# Fitting a minibinder to a bacterial nucleotidyltransferase

The binder covers a mixed surface on this bacterial nucleotidyltransferase: a helix bearing both hydrophobic and polar side chains, a neighbouring strand, and the adjoining loops. The starting minibinder, 91 residues long, meets it with its first two helices and the loop between them. Every structure and binding verdict here comes from computation, not experiment.

Target sequence: MSIDMERLAEICRRYQVRELALFGSVLRDDFSADSDVDVLVEFEPEAFVGLVHLGHLQEDLERVVGRRVDLVPKRGLKLFVRDTVLAEAEVIYAVSH

Starting binder: MTEDEIKAVRQARRLLKLYKNGIIDYEALAYYVKGARDEESAEVVVELFDRYASPEGLEKLLEAYLEFFEENIGKEIDLEELREFLEEAIR

This is the structural model for those sequences.
């Protein structure tokens, strides 16, 4: 799977994303042509993020990724799930200093 | 229903699924549902969601919340007014 990283960064800046990471089957051998891409998202602390914001972000990410994206917010991840997801996640965008 | 409202309903259903599957907590669900303006408003939405936990009730609740939010952009939220508006919308 090939992702246009310049366009990804533009989308992330537009939607005030602080960090974006891949996790789940996209990082493993069981990823298939019909698999959704699991994406973990963390927003800037000052961002105003609602349902419409999430929807626009998801659609724009799907255009860049070329597949359905399952967008999972890092905010509010239950502690056990958070440890599991973060242990396997591969960061593909992060706001630099 | 506009394109934005369709997106909102789809996202609400995804977040509800994450909550029901133990992935995110209730406060996160409320945060994203209200658009992150005010935790007290989020608690009203989450409380009503608990009471009317069905796909149809959630859709009506979120549609009404979006309408109320848009009409009150830049204003302080009266929680009783919000609650009454949302309860009437999902009746």
């Amino acid at each position: 799977m090939s992702i246009d990283m310049e366009r990804l960064a533009e989308i992330c800046r537009r939607y005030q994303v602080r960090e974006l990471a891949l996790f789940g089957s996209v990082l493993r051998d069981d990823f298939s042509a019909d698999s959704d891409v699991d994406v973990l998202v963390e927003f800037e602390p000052e961002a105003f993020v609602g349902l419409v914001h999430l929807g626009h972000l998801q659609e724009d990410l799907e255009r860049v990724v070329g597949r359905r994206v399952d967008l999972v917010p890092k905010r509010g991840l239950k502690l056990f799930v958070r440890d599991t997801v973060l242990a396997e996640a591969e960061v593909i965008y992060a706001v630099s200093h | 229903m506009t394109e934005d409202e369709i997106k909102a309903v789809r996202q609400a259903r995804r977040l509800l699924k994450l909550y029901k599957n133990g992935i995110i907590d209730y406060e996160a669900l409320a945060y994203y549902v209200k658009g992150a303006r005010d935790e007290e408003s989020a608690e009203v939405v989450v409380e009503l969601f608990d009471r009317y936990a069905s796909p149809e009730g959630l859709e009506k609740l979120l549609e009404a919340y979006l309408e109320f939010f848009e009409e009150n952009i830049g204003k302080e939220i009266d929680l009783e007014e919000l609650r009454e508006f949302l309860e009437e919308a999902i009746r």

Mutations are always in the binder. Each design is built on and compared with the baseline, the best design so far.

## Design 1

Problem: Binder Gln11 lies against target Leu51, Leu54 and Gly55 and hydrogen-bonds to Gln58. Binder Ala12 touches target Leu51, and binder Ile23 meets target Val81 and the Lys78 backbone. What does Gln11Leu + Ala12Ile + Ile23Glu do?

Solution: It is expected to hurt badly, and no reliable pose emerges. Crowding at the helix or a new charge beside target Val81 could be responsible.

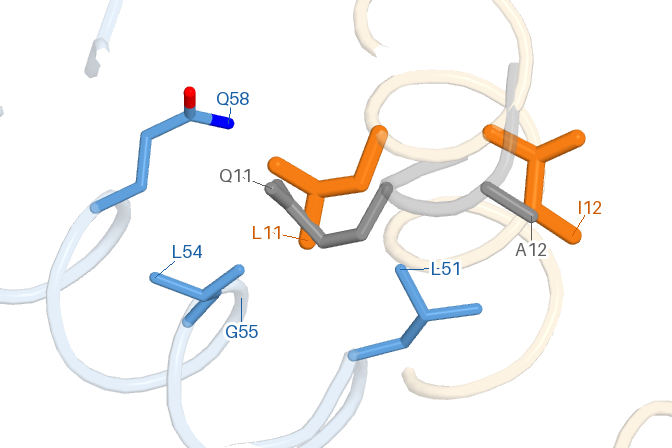
Gln11Leu + Ala12Ile near target Leu51, Leu54, Gly55 and Gln58, with old side chains gray, new ones orange and target residues blue. The close-ups each come from a single predicted structure, whose polar contacts are dashed; a bond that most other predictions lack is treated as absent in the text.

## Design 2

Problem: Binder Leu15 and Tyr32 both touch target Pro73. The tyrosine also covers target Val49, Leu54 and Arg75 and bonds backbone to backbone with Leu51. How does Leu15Phe + Tyr32Val fare?

Solution: This design is expected to be a weaker binder and cannot be placed with confidence. Valine may cover too little surface, or phenylalanine may fit poorly.

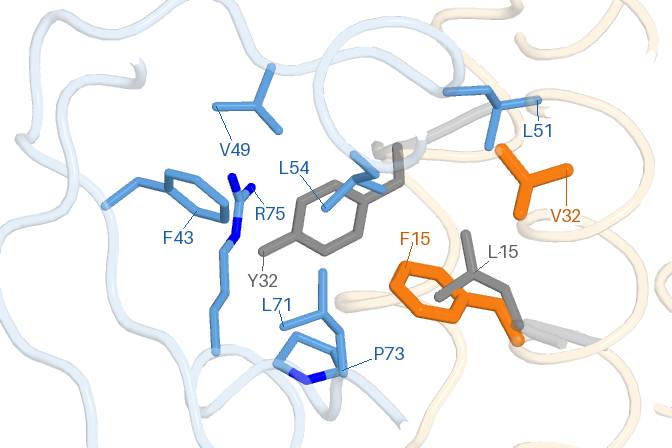
Leu15Phe + Tyr32Val near target Val49, Leu54, Pro73 and Arg75.

## Design 3

Problem: Binder Asp4 touches target Val52 and hydrogen-bonds to His56. Binder Lys7 crosses target Gly55 and His56 to a salt bridge with Glu59, while binder Phe69 has no steady contact. What follows from Asp4Glu + Lys7Arg + Phe69Leu?

Solution: The set is predicted to be harmless, and the baseline stays. The glutamate only grazes the target, but arginine preserves lysine's contacts, plausibly because it too is long and positive.

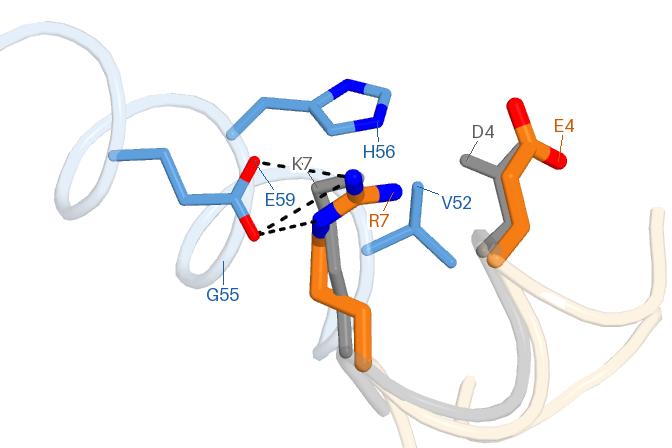
Asp4Glu + Lys7Arg beside target Val52, Gly55, His56 and Glu59.

## Design 4

Problem: Binder Arg14 bonds with target Gln58, Asp70 and the Leu71 backbone. Binder Leu15, Ile24 and Tyr31 together cover target Pro73, Arg75, Gly76 and Leu77. What about Arg14Leu + Leu15Tyr + Ile24Arg + Tyr31Glu?

Solution: The modelled interface deteriorates sharply, leaving no trustworthy pose. Lost polar bonds and disturbed hydrophobic packing may both contribute.

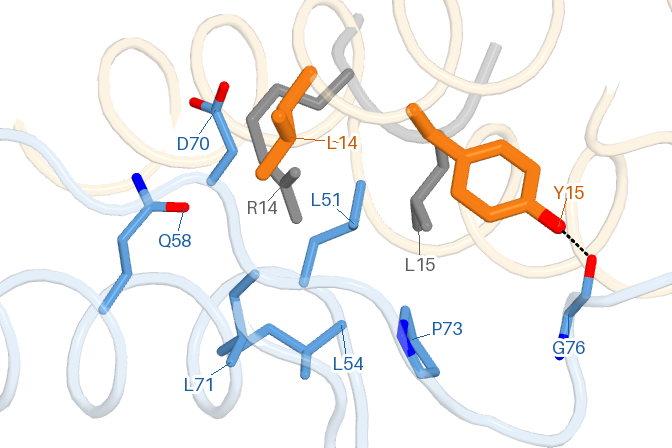
Arg14Leu + Leu15Tyr near target Gln58, Asp70, Leu71 and Pro73.

## Design 5

Problem: Binder Tyr32 rests on target Val49, Leu54, Pro73 and Arg75. What happens with Tyr32Gln alone?

Solution: The mutation is predicted to be harmful, and the pose becomes uncertain. This baseline seems to depend on the broad ring for covering that largely hydrophobic patch.

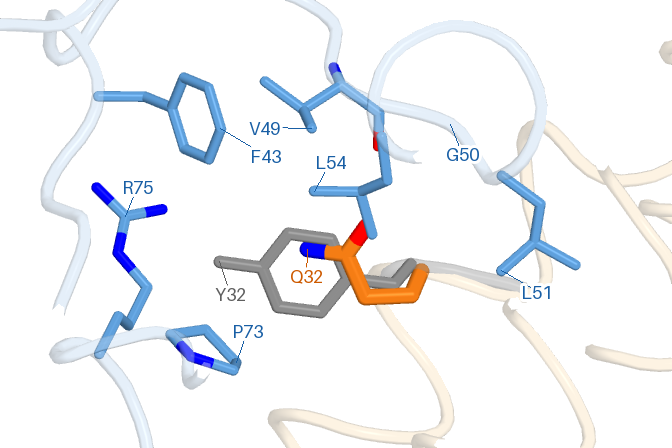
Tyr32Gln among target Val49, Leu54, Pro73 and Arg75.

## Design 6

Problem: Binder Gly35, in the second helix, just brushes target Phe48 and Gly50. What does Gly35Phe bring?

Solution: The modelled interface holds level, so the baseline stays. The new ring rests against target Phe48, but this loop contact apparently adds little.

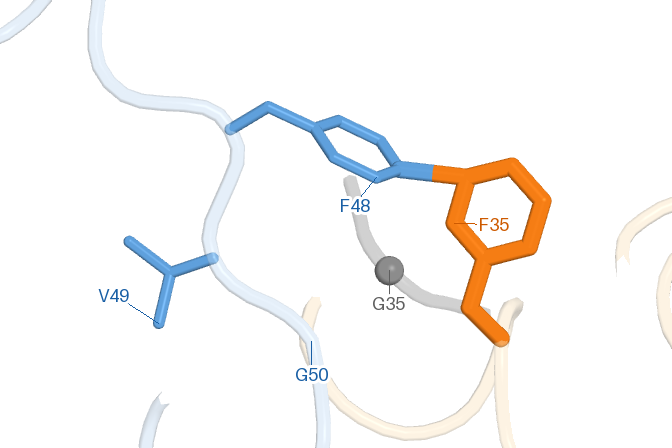
Gly35Phe beside target Phe48, Val49 and Gly50.

## Design 7

Problem: Binder Gln11 sits on the target helix, bonding to its Gln58. Binder Ala28 grazes target Arg75 and Gly76, and binder Arg37 has no regular partner. How does Gln11Val + Ala28Thr + Arg37Ile compare?

Solution: It is expected neither to help nor to hurt, and is not kept. Valine retains the helix packing without the hydrogen bond, and threonine reaches target Pro73 and Gly76. Binder Arg14 shifts from target Asp70 and Leu71 to the Val69 backbone. Gains and losses may cancel.

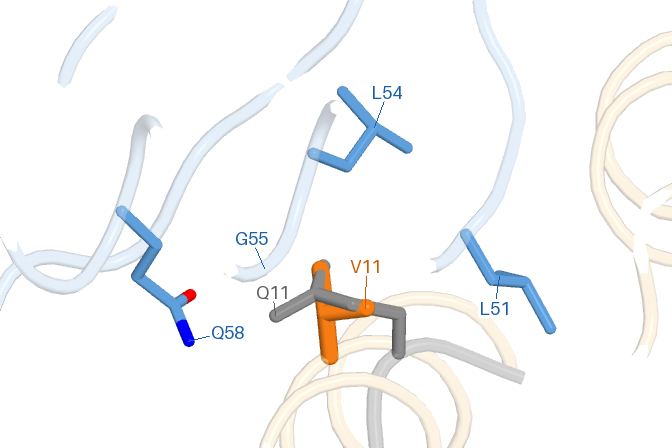
Gln11Val facing target Leu51, Leu54, Gly55 and Gln58.

## Design 8

Problem: Binder Lys7 pairs with target Glu59. The binder's Ala28 and Val33 scarcely reach the target, and its Leu62 makes no steady contact. What comes of Lys7Tyr + Ala28Leu + Val33Ala + Leu62Ile?

Solution: A much weaker binder is expected, with no dependable pose. Tyrosine cannot form the salt bridge, and bulk at binder position 7 or 28 may obstruct the fit.

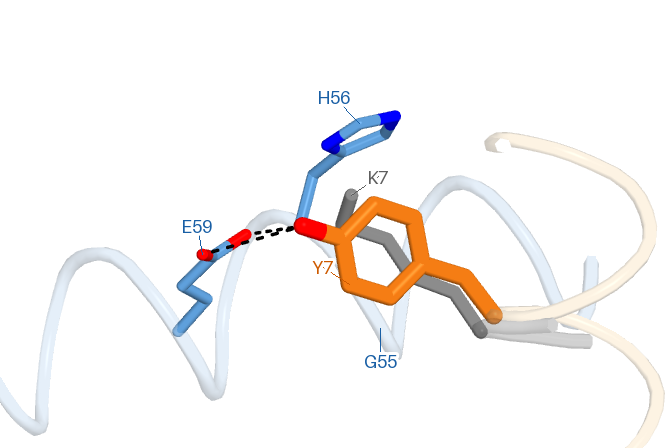
Lys7Tyr beside target Gly55, His56 and Glu59.

## Design 9

Problem: Binder Glu39 sits in a loop, without lasting target contact. What is the effect of Glu39Leu?

Solution: The modelled interface improves greatly, making this the baseline. Leucine settles against target Val52, and binder Ala36 meets target Leu51 as binder Ala12 leaves it. A nonpolar side chain probably suits this hydrophobic spot better than a carboxylate, which is costly to take out of water.

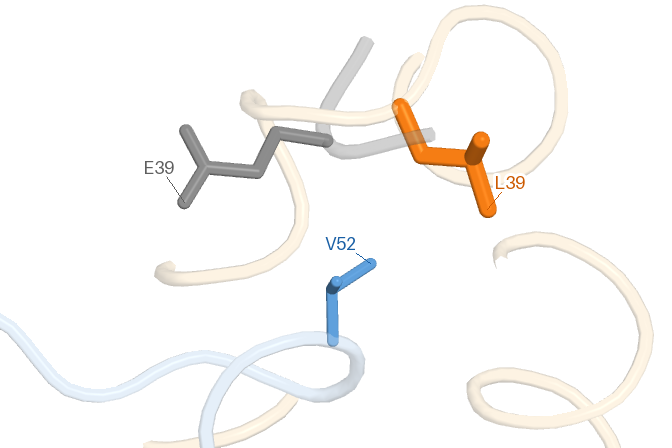
Glu39Leu near target Val52, with the old binder laid onto the new pose.

## Design 10

Problem: Binder Arg14 now only hydrogen-bonds to the backbone of target Leu71, and binder Lys17 has no stable partner. Where does Arg14Asn + Lys17Arg lead?

Solution: The pair is expected to help and is carried forward. Asparagine only brushes target Gln58, which gains a hydrogen bond from binder Arg10. The new Arg17 forms a salt bridge with target Asp70, suggesting that arginine is better placed one helical turn along.

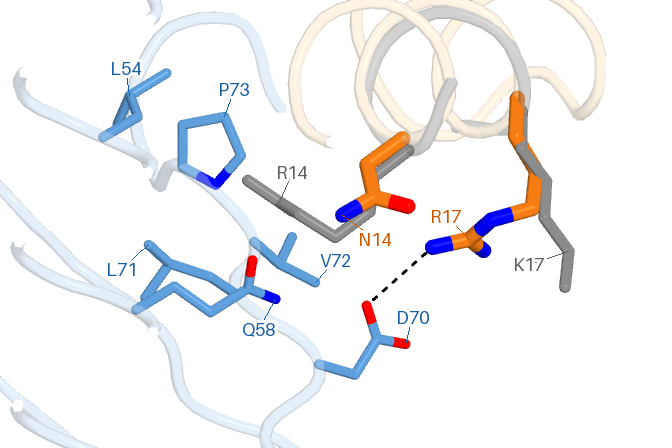
Arg14Asn + Lys17Arg near target Gln58, Asp70 and Leu71.

## Design 11

Problem: Binder Lys7 and Gln11 both touch target Gly55, bonding to target Glu59 and Gln58 respectively. Binder Ile73 makes no steady contact. What results from Lys7Gly + Gln11Gly + Ile73Glu?

Solution: This is expected to be a stronger binder and becomes the baseline. The glycines hardly touch the target, and the glutamate finds no partner. Binder Arg10 trades its hydrogen bond for packing against target Gly55 and Glu59. Less bulk may let the helices sit together more comfortably, though no mutation is isolated.

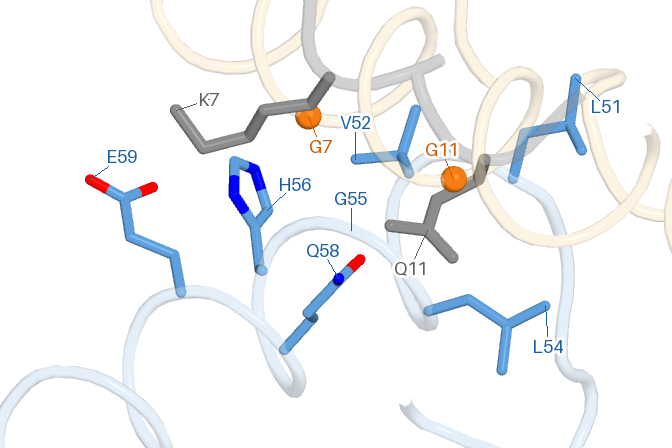
Lys7Gly + Gln11Gly opposite target Leu51, Gly55, Gln58 and Glu59.

## Design 12

Problem: Binder Leu15 currently leans on target Leu54. How does Leu15Gln turn out?

Solution: It is predicted to be helpful and is kept. Glutamine touches target Leu51, Leu54 and Pro73 and hydrogen-bonds to the Leu71 backbone. Binder Tyr32 and Val33 also gain packing against target Leu51. The amide probably satisfies a polar group on the strand, which leucine cannot do.

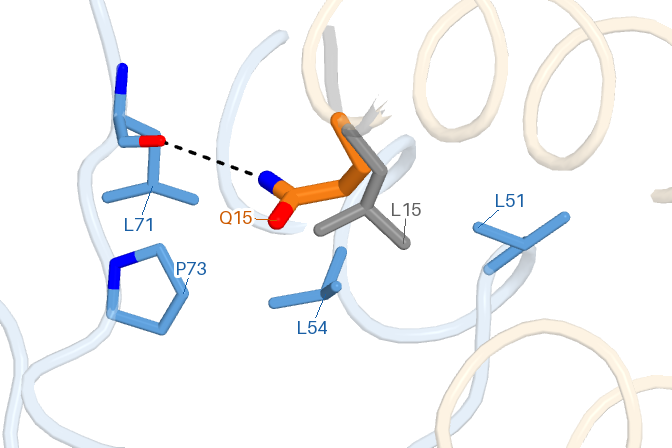
Leu15Gln among target Leu51, Leu54, Leu71 and Pro73.

## Design 13

Problem: Binder Asn14 now touches target Gln58 and bonds to the Leu71 backbone. Binder Ile6, Val9 and Ala53 lack steady contacts. What does Ile6Lys + Val9Ile + Asn14Thr + Ala53Pro do?

Solution: The modelled interface improves, and all four mutations join the baseline. Threonine hydrogen-bonds to target Gln58, and binder Ala28 meets target Arg75. The new bond may contribute, but the other three mutations, still without partners, could act through the fold.

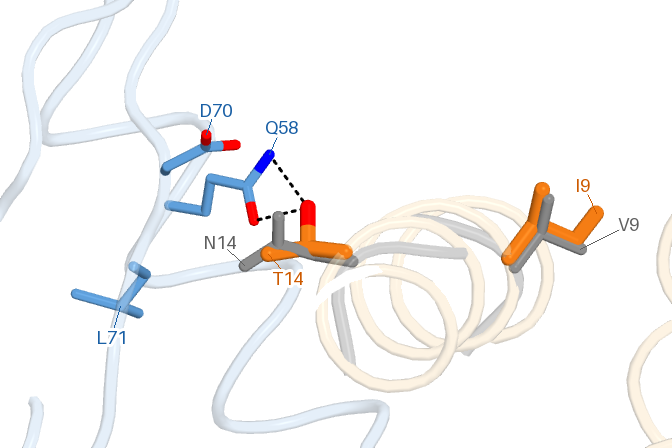
Val9Ile + Asn14Thr with target Gln58, Asp70 and Leu71.

## Design 14

Problem: Binder Ile23 touches target Val81 and shares a backbone hydrogen bond with target Lys78. What about Ile23Leu?

Solution: The swap is predicted to be harmless but is not adopted. The backbone bond survives and the Val81 contact goes, so that packing seems dispensable here.

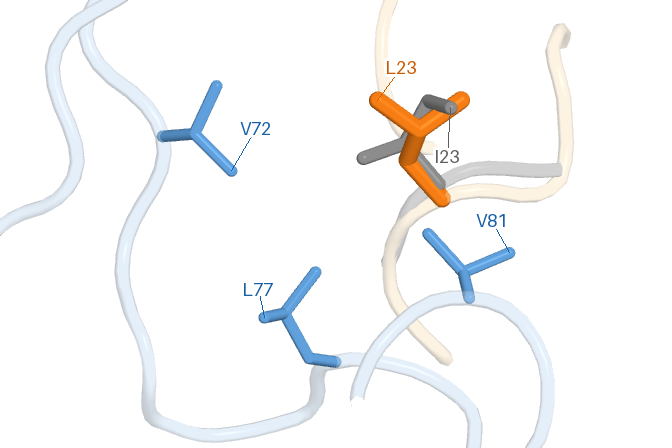
Ile23Leu near target Val72, Leu77 and Val81.

## Design 15

Problem: Binder Ile24 and Asp25 hold the target around Gly76, while binder Tyr32 spans target Val49, Gly50, Leu51, Leu54, Pro73 and Arg75. How does Ile24Leu + Asp25Glu + Tyr32Gln fare?

Solution: The modelled interface is about as good as before, and the baseline stands. The binder loop keeps most contacts. Glutamine covers only target Leu51 and Leu54 but retains the backbone bond to Leu51. Unlike in Design 5, the ring can go, perhaps because the intervening or accompanying mutations compensate.

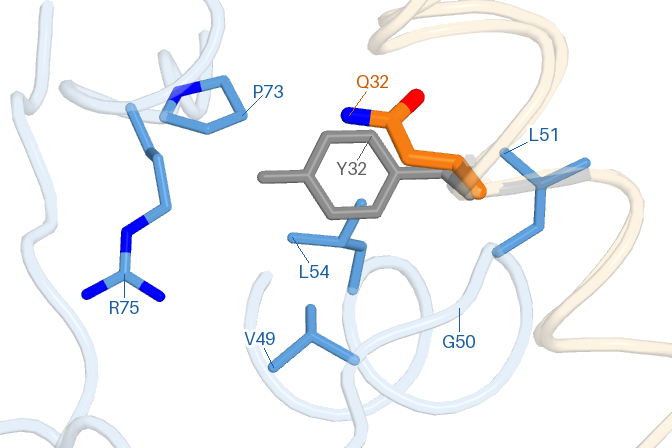
Tyr32Gln beside target Leu51, Leu54, Pro73 and Arg75.

## Design 16

Problem: Binder Gly7 skims target Leu51, Val52, Gly55 and His56. What follows from Gly7Ala?

Solution: Little difference is expected, and glycine stays. Alanine nestles against target Val52, Gly55 and His56, while binder Val33 loses target Leu51. There seems to be room for a methyl group, without net benefit.

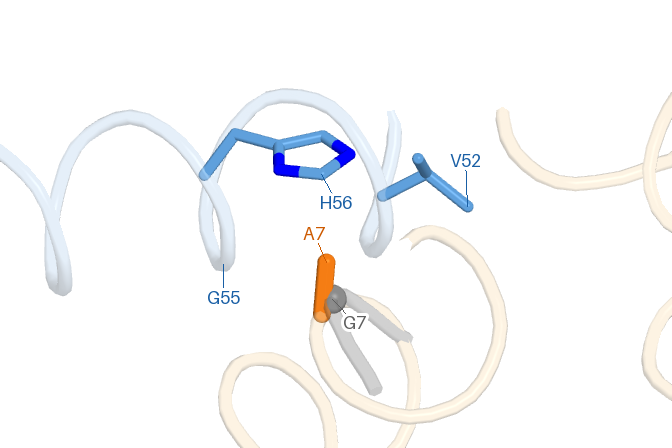
Gly7Ala facing target Val52, Gly55 and His56.

## Design 17

Problem: Binder Gly7 grazes the target helix. Binder Thr14, Gln15 and Arg17 bond to target Gln58, Leu71 and Asp70 respectively. What happens with Gly7Leu + Thr14Arg + Gln15Leu + Arg17Lys?

Solution: The combination is predicted to be very harmful. Binder Arg14 takes over the salt bridge, but the other two bonds vanish. Binder Leu7 lies on the target helix, while binder Asp4 and Arg10 lose contacts there. Undoing Design 12 probably costs something, and Leu7 may crowd its neighbours.

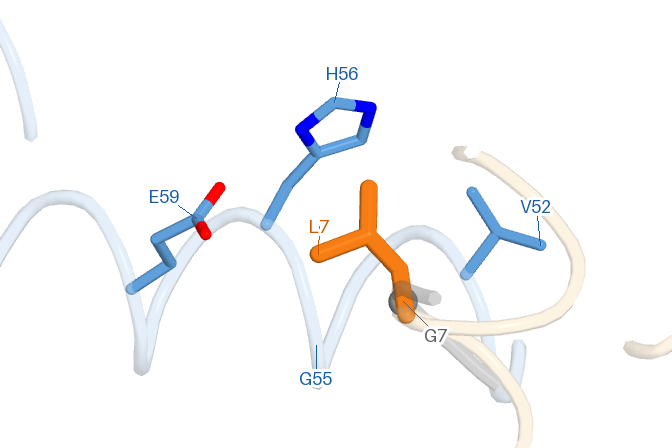
Gly7Leu against target Val52, Gly55, His56 and Glu59.

## Design 18

Problem: Binder Asp4 bonds to target His56, and binder Gly11 skims target Leu51 and Gly55. Binder Leu18 and Ile24 together cover target Val72, Pro73 and Gly76. What comes of Asp4Lys + Gly11Ile + Leu18Phe + Ile24Phe?

Solution: The modelled interface deteriorates greatly. Isoleucine and both rings add contacts, yet the His56 bond disappears and binder Arg10 loses its packing on the target helix. Extra bulk may displace more useful interactions, although the causes cannot be separated.

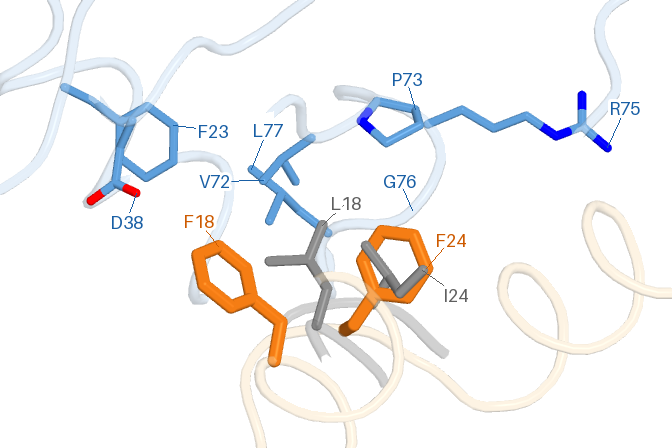
Leu18Phe + Ile24Phe near target Phe23, Val72, Pro73 and Gly76.

## What this target wants

Design 13 is the best overall and is expected to be a much stronger binder than the starting design.

Final binder: MTEDEKGAIRGARTQLRLYKNGIIDYEALAYYVKGARDLESAEVVVELFDRYPSPEGLEKLLEAYLEFFEENEGKEIDLEELREFLEEAIR

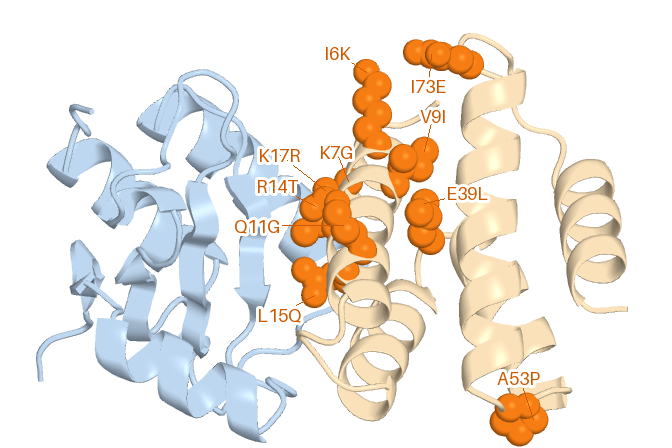
The final complex, with the target pale blue, the binder pale orange and side chains that differ from the start as orange spheres.

The predictions most clearly favor two binder residues, each tested alone: a hydrophobic leucine at 39, which meets target Val52 when introduced, and a glutamine at 15, which bonds to the backbone of target Leu71. Grouped mutations also support small residues at binder positions 7 and 11 opposite target Gly55, a short polar residue at 14 for target Gln58, and arginine at 17 for target Asp70.

Elsewhere, the favored design holds the target helix with binder Asp4 and Arg10, the latter salt-bridged to target Glu62. It keeps aliphatic side chains at binder positions 18, 23 and 24, with backbone bonds from 23 and 25 to the target loop. Binder Tyr32 offers broad hydrophobic cover and is the safer choice there, although glutamine is tolerated in one improved setting.

The predictions disfavor combinations that put large hydrophobic side chains at binder position 7 or 11, or charges at 23 or 24. They give no reason to add bulk merely to touch more of the target.